User: The target is a BON domain-containing protein from a Planctomycetaceae bacterium: MTAIALEYAKRQTNKHPHAVREDQEEEFLRQEMKRNVQAALHGTGFHELRRVDVLGEEGHVTLDGTVSRYYLKQVAQTVAHKLEGVRSVTNRIRVLQRNRVEATG

The starting design is an 88-residue minibinder: SLKVTITIDGKTVTVTVNGKTVTITVDDPFFGFRPDSGDSDPEVDMTSFTDKDGKMVFVVTVKDEKPKVTKIEILDKDDNVLKTVTIN

The predicted pose of the binder on its target:
Amino acid sequence: MTAIALEYAKRQTNKHPHAVREDQEEEFLRQEMKRNVQAALHGTGFHELRRVDVLGEEGHVTLDGTVSRYYLKQVAQTVAHKLEGVRSVTNRIRVLQRNRVEATG
Amino acid sequence: SLKVTITIDGKTVTVTVNGKTVTITVDDPFFGFRPDSGDSDPEVDMTSFTDKDGKMVFVVTVKDEKPKVTKIEILDKDDNVLKTVTIN
């Protein structure tokens, strides 16, 4: 964002100067929370969790994606939940089990 | 809809469904949770938060019970069943 674009945004919110600053702080905190959750998921060592999509919003985290085990879905939720600043986690990760092998009998 | 509340206190997992409570001890700090209707996986919403006592609580809402959910399974790291909670 150029200095001119920032100055224009300030003029549009002169009646409520706190609103512009708060929006920018909220976006920074949302991106920081997203990065921290993603780093924690990567740190588990489970490669499937590296592809999980993360949305953060005011201490609320939403997880989305696909894993092969229910265990992994729960690992992701618990790891995200325990991060500082996270008050709730909504988990929409789907489980697609691909390891079914029919026994020939 | 079916609503399941799961409370985690250390290694103790408490599952409440239809007013009935089952307590399970787990060795792994993580476990899988599967509502099962036999033939298909039901659609669920799962949200976690920390209660006033510092315990992690999961609220699982099973929105579509066709076919009806008959059990709740607790799974190990390989998705083997550790415990089954039957819904009557």
């Amino acid at each position: 964002m150029t200095a001119i674009a920032l100055e224009y945004a300030k003029r549009q919110t002169n009646k409520h100067p706190h609103a512009v600053r708060e929006d920018q702080e909220e976006e920074f905190l949302r991106q920081e929370m997203k990065r921290n959750v993603q780093a924690a998921l990567h740190g588990t060592g489970f490669h499937e969790l590296r592809r999980v999509d993360v949305l953060g919003e005011e201490g609320h985290v939403t997880l989305d994606g696909t894993v092969s085990r229910y265990y992994l879905k729960q690992v992701a939720q618990t790891v995200a939940h325990k991060l500082e600043g996270v008050r709730s986690v909504t988990n929409r990760i789907r489980v697609l089990q691909r390891n079914r092998v029919e026994a020939t009998g | 809809s079916l609503k399941v509340t799961i409370t985690i206190d250390g290694k103790t997992v408490t599952v409440t469904v239809n007013g009935k409570t089952v307590t399970i001890t787990v060795d792994d700090p993580f476990f899988g949770f599967r509502p099962d209707s036999g033939d298909s996986d039901p659609e669920v919403d799962m949200t976690s938060f920390t209660d006033k006592d510092g315990k992690m609580v999961f609220v699982v809402t099973v929105k579509d019970e066709k076919p009806k959910v008959t059990k709740i399974e607790i799974l190990d790291k390989d998705d083997n069943v550790l415990k089954t909670v039957t819904i009557n």

Where do they meet?

Advisor: All structures and binding outcomes here come from computation, not measurement. The binder's fifth strand pairs with a target strand, with backbone hydrogen bonds from Met46 and Ser48 to the target's Asn91 and Val89. Other binder strands and loops cover the target's helical surface from Tyr70 to Lys82.

User: What does the change R34L do?

Advisor: Predicted binding stays about the same. In the binder's fourth strand, leucine rests against the target's Tyr70 as arginine does, so this contact seems not to need a charge. The starting design remains the parent sequence, which is replaced only when a variant improves on it.

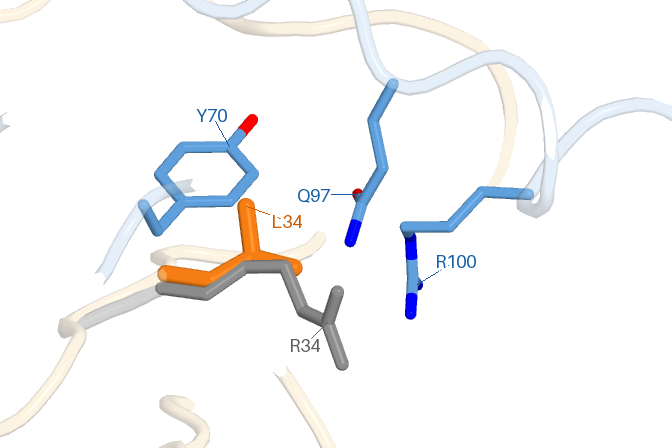
R34L near the target's Tyr70, Gln97 and Arg100, with the old side chain gray, the new one orange and target residues blue. Only one of the repeated predictions is pictured each time, with dashes for its possible hydrogen bonds; a bond that most other predictions lack is treated as absent in the text.

User: And M46Y, in the fifth strand?

Advisor: This variant leaves predicted binding essentially unchanged. Tyrosine keeps methionine's contact with the target's Gln77 and its backbone bond to Asn91, and its side chain also reaches Lys73 and Asn91. Nearby, the binder's Val44 gains a backbone hydrogen bond to the target's Lys73, and its Asp45 a salt bridge with the target's Arg92. These additions bring no evident benefit.

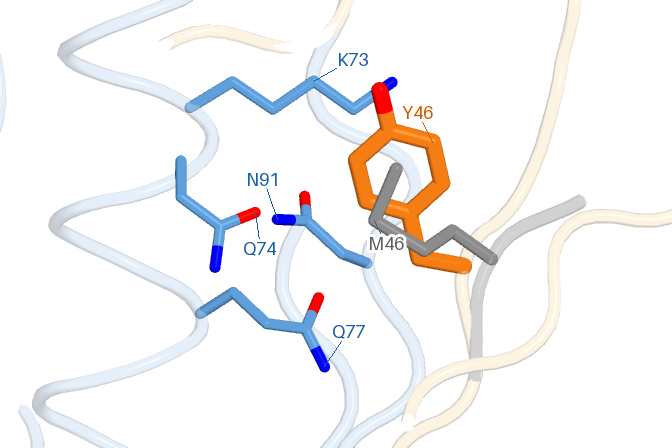
M46Y with the target's Lys73, Gln74, Gln77 and Asn91.

User: How does R34T fare?

Advisor: Predicted binding is similar to that of the parent sequence. Threonine gives up the target's Tyr70 and only grazes Arg100. The binder's Asp28 and Phe30 lose the target's Tyr71 and Val75, respectively, while binder residues 29 to 31 pick up the target's Gln74. The gains may offset the losses.

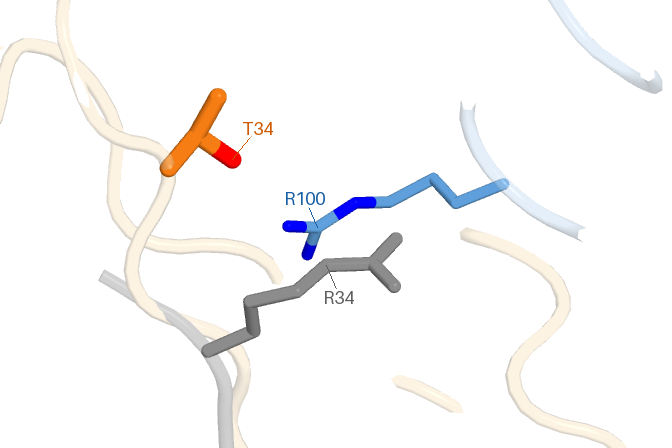
R34T near the target's Arg100, with the old binder overlaid on the new pose.

User: What about the loop change D79E?

Advisor: It makes little difference to predicted binding. Glutamate no longer lies against the target's Tyr70, but it still touches Arg69 and hydrogen-bonds to Gln97 and the backbone of Tyr70 and Tyr71. Either acidic side chain seems able to serve here.

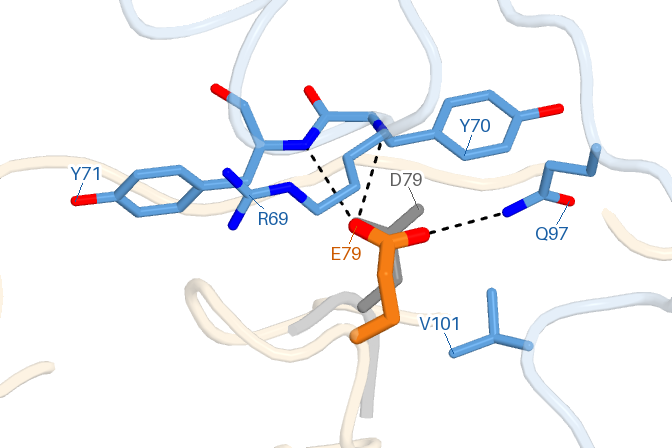
D79E with the target's Arg69, Tyr70, Tyr71 and Gln97.

User: What happens with M46T?

Advisor: Predicted binding is stronger. Threonine keeps the backbone pairing with the target's Asn91 and the contact with Gln77, and its own backbone now hydrogen-bonds to that glutamine. Because threonine branches next to the backbone, it favors an extended shape, which may steady the paired strand. This variant becomes the parent sequence.

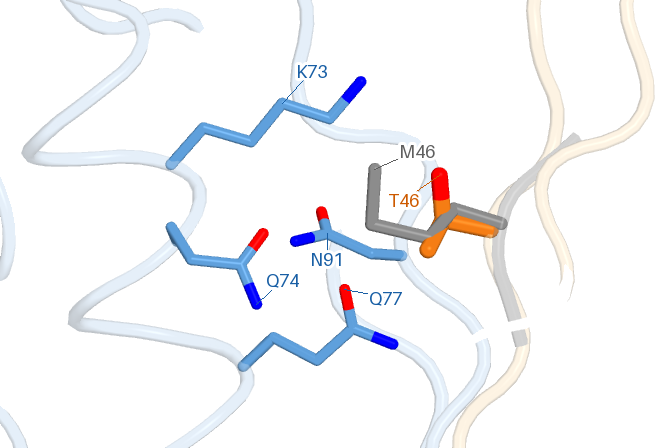
M46T with the target's Lys73, Gln74, Gln77 and Asn91.

User: And T46L, at the same position?

Advisor: That change weakens predicted binding. Leucine touches the target's Gln77 and Asn91 and preserves the strand pairing, but the backbone hydrogen bond to Gln77 disappears. Methionine and tyrosine also lack that bond, suggesting that it matters more than added bulk. The binder keeps Thr46.

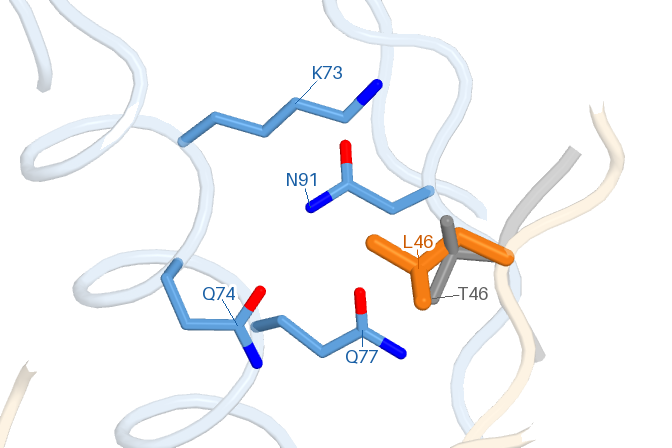
T46L with the target's Lys73, Gln74, Gln77 and Asn91.

User: Further along that strand, what does S48D do?

Advisor: The variant has weaker predicted binding. Aspartate retains serine's hydrogen bonds to the target's Gln77, His81 and Val89 and adds contacts with the latter two, while the binder's Met56 loses the target's Lys82. A larger, charged group may be costly in this spot, where it would have to shed some of its surrounding water.

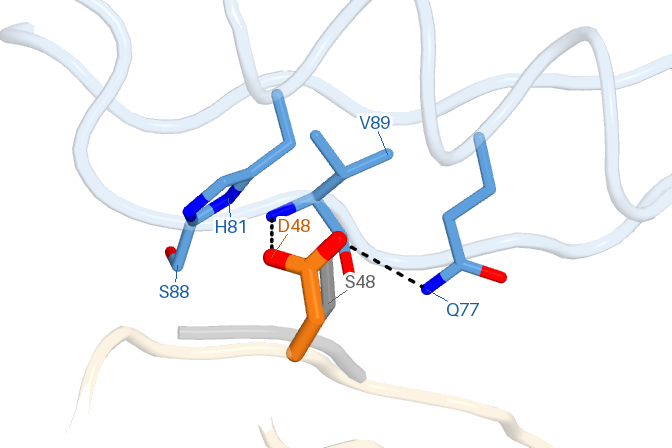
S48D with the target's Gln77, His81, Ser88 and Val89.

User: How does S48E compare with the parent sequence?

Advisor: Predicted binding is much weaker. Glutamate keeps serine's hydrogen-bond partners, but the binder's Thr47 loses its bond to the target's Thr90, and its Met56 comes away from the target's Thr78 and Lys82. The longer side chain probably pushes the neighboring surfaces apart.

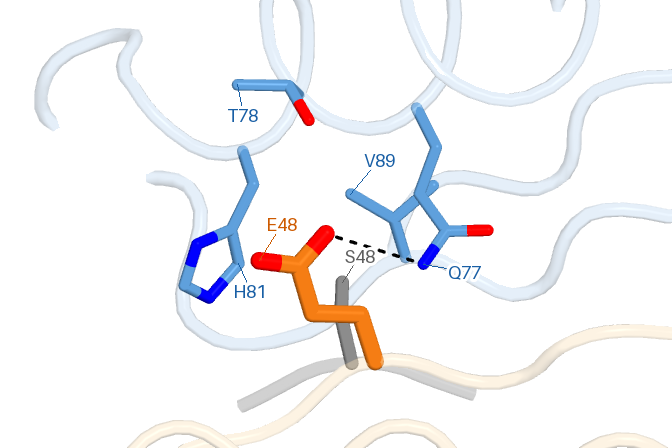
S48E with the target's Gln77, Thr78, His81 and Val89.

User: What comes of F30Y?

Advisor: Predicted binding holds about level. From this binder loop, either ring sits against the target's Tyr71, Val75, Thr78 and Val79. That largely nonpolar patch appears to tolerate the added hydroxyl without making use of it.

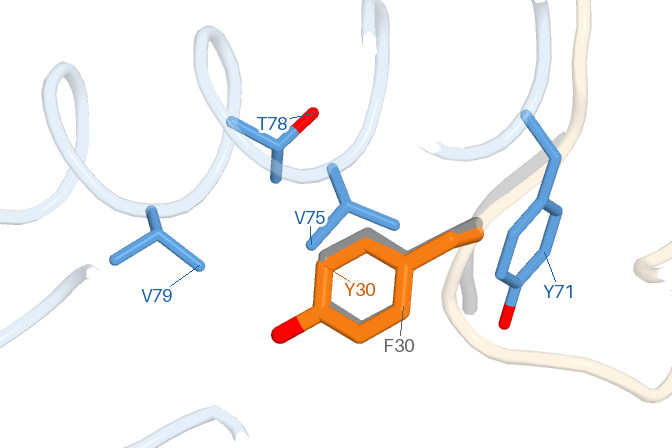
F30Y with the target's Tyr71, Val75, Thr78 and Val79.

User: And K77A?

Advisor: There is no real shift in predicted binding. Like lysine, alanine in this loop touches the target's Tyr71 and hydrogen-bonds to Arg69. That bond uses the binder's backbone, which may explain why the long, charged side chain is dispensable.

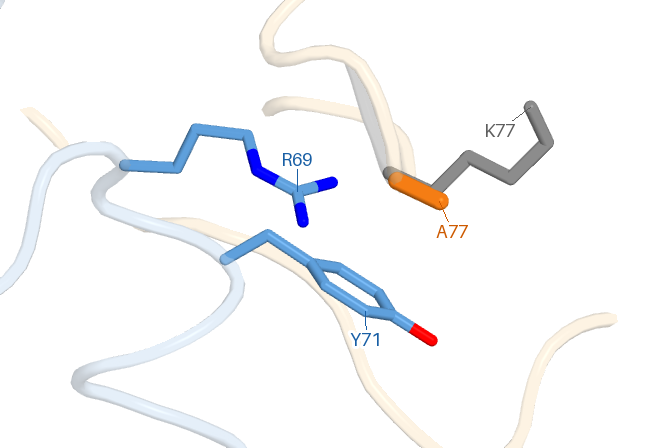
K77A with the target's Arg69 and Tyr71.

User: What does F31Y do in the fourth strand?

Advisor: Predicted binding comes out weaker. Both rings merely brush the target's Tyr71 and Gln74, and the binder's Phe33 gains a contact with that glutamine. The contacts don't explain this result.

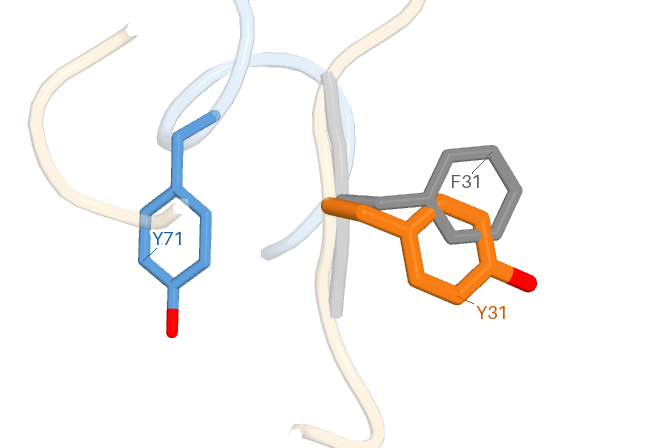
F31Y beside the target's Tyr71.

User: How about D79H?

Advisor: This change makes predicted binding weaker. Histidine touches the target's Arg69 and Tyr71 but lacks aspartate's hydrogen bonds to the backbone of Tyr70 and Tyr71. The binder's Asp28 also loses its hold on the target's Tyr71. Since glutamate keeps those backbone bonds and is tolerated, a carboxylate accepting them probably anchors this loop.

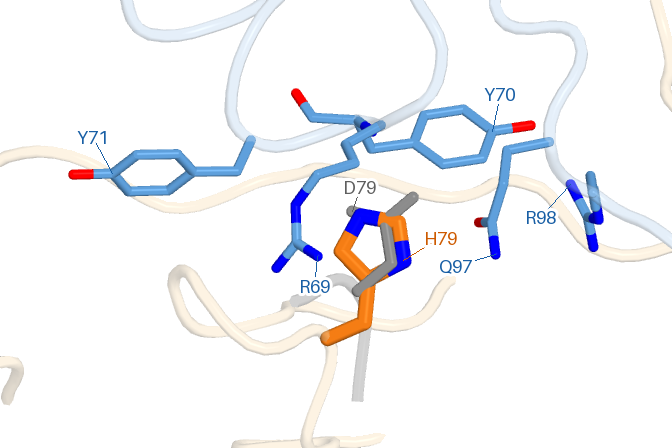
D79H with the target's Arg69, Tyr70, Tyr71 and Gln97.

User: What is the outcome for S48Y?

Advisor: Predicted binding is far weaker. Tyrosine leans on the target's His81 but loses serine's hydrogen bonds to Gln77 and His81, along with the backbone pairing to Val89. The binder's Thr47, Thr50 and Met56 also lose the target's Thr90, His81 and Thr78, respectively. The ring seems too bulky to let the strands meet here.

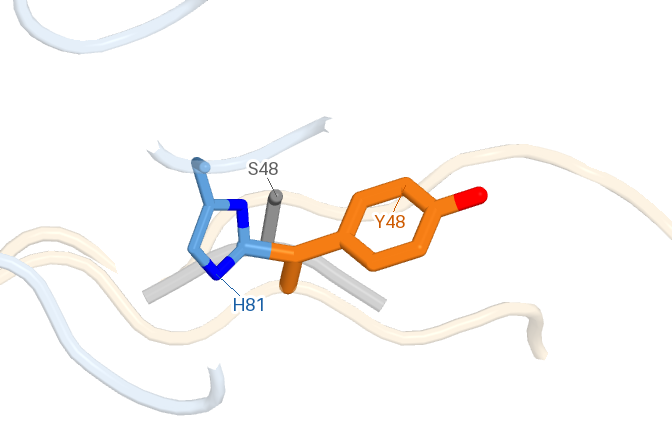
S48Y beside the target's His81, with the old binder overlaid on the new pose.

User: And D39E?

Advisor: Predicted binding is about as before. Neither residue makes a lasting contact with the target from this loop, and the charge is the same, so the extra length probably has little to affect.

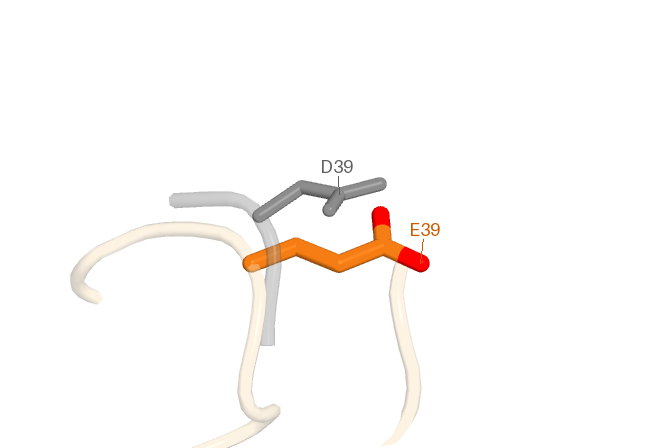
D39E, with no target residue close enough to show.

User: What happens with F33I?

Advisor: The variant shows stronger predicted binding. In the fourth strand, phenylalanine only skims the target's Tyr70, whereas isoleucine settles against Gln74. The binder's Phe58 gives up its own contact with that glutamine. A compact, branched side chain may suit the strand and fit the target helix better. F33I joins M46T in the parent sequence.

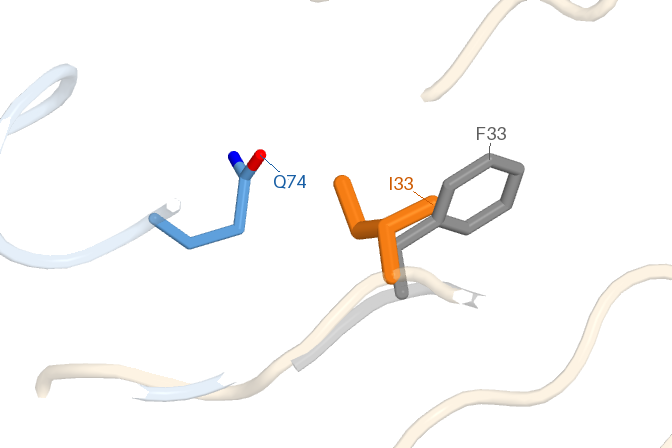
F33I beside the target's Gln74.

User: What does P42A do?

Advisor: It leaves predicted binding roughly where it is. Neither proline nor alanine consistently reaches the target, and this loop apparently does not depend on proline's rigidity.

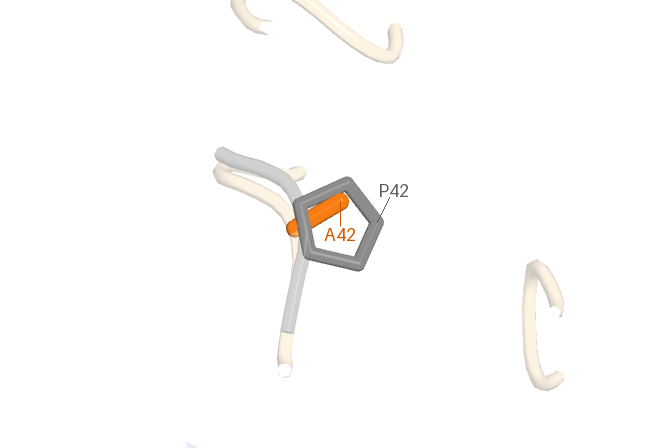
P42A, with no target residue near enough to draw.

User: And V62P, in the sixth strand?

Advisor: Predicted binding becomes weaker. Neither residue has a persistent target contact, although the binder's Asp39 gains a backbone hydrogen bond to the target's Arg100 and its Phe58 regains the target's Gln74. Proline lacks the backbone amide hydrogen used in strand pairing, so it may disturb the binder's own sheet.

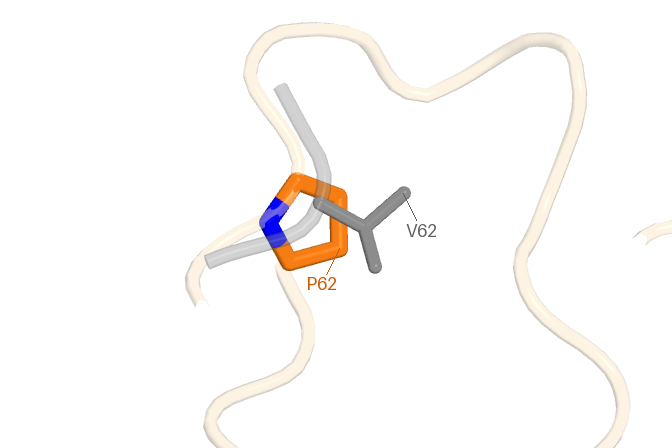
V62P, with no target residue close enough to show.

User: Which design is best overall?

Advisor: The variant carrying M46T and F33I, whose predicted binding is much stronger than the starting design's: SLKVTITIDGKTVTVTVNGKTVTITVDDPFFGIRPDSGDSDPEVDTTSFTDKDGKMVFVVTVKDEKPKVTKIEILDKDDNVLKTVTIN

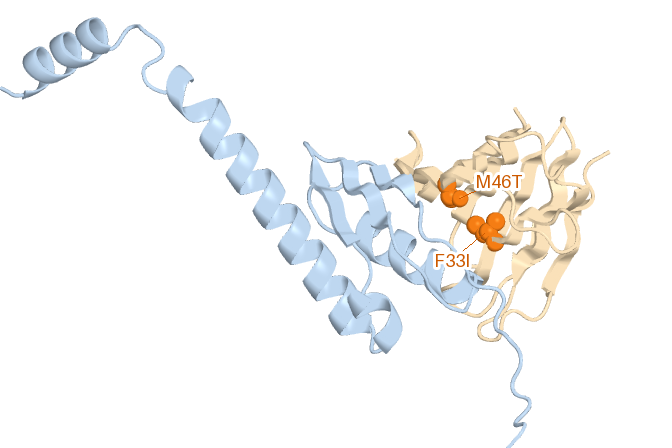
The final complex, with the target pale blue, the binder pale orange and the side chains changed by F33I and M46T as orange spheres.

User: What does this target want from a binder?

Advisor: The predictions favor a strand that pairs closely with the target's Val89 and Asn91 and carries small side chains. Threonine does best of the residues tried at binder position 46. Serine does best at 48, where it hydrogen-bonds to the target's Gln77 and His81.

Along the target helix, they favor isoleucine at binder position 33 against the target's Gln74, and they accept either phenylalanine or tyrosine at binder position 30. Binder position 79 suits aspartate or glutamate, bonded to the backbone of the target's Tyr70 and Tyr71. The binder's Asp28, Thr47, Thr50, Met56 and Phe58 also form part of the interface, though no variant tests them directly. Binder positions 34, 39, 42 and 77 tolerate the changes tried.

In the binder, the predictions argue most against long or bulky side chains at 48, where even aspartate is unfavorable. They also disfavor leucine in place of Thr46, histidine at 79, tyrosine at 31 and proline in the strand at 62.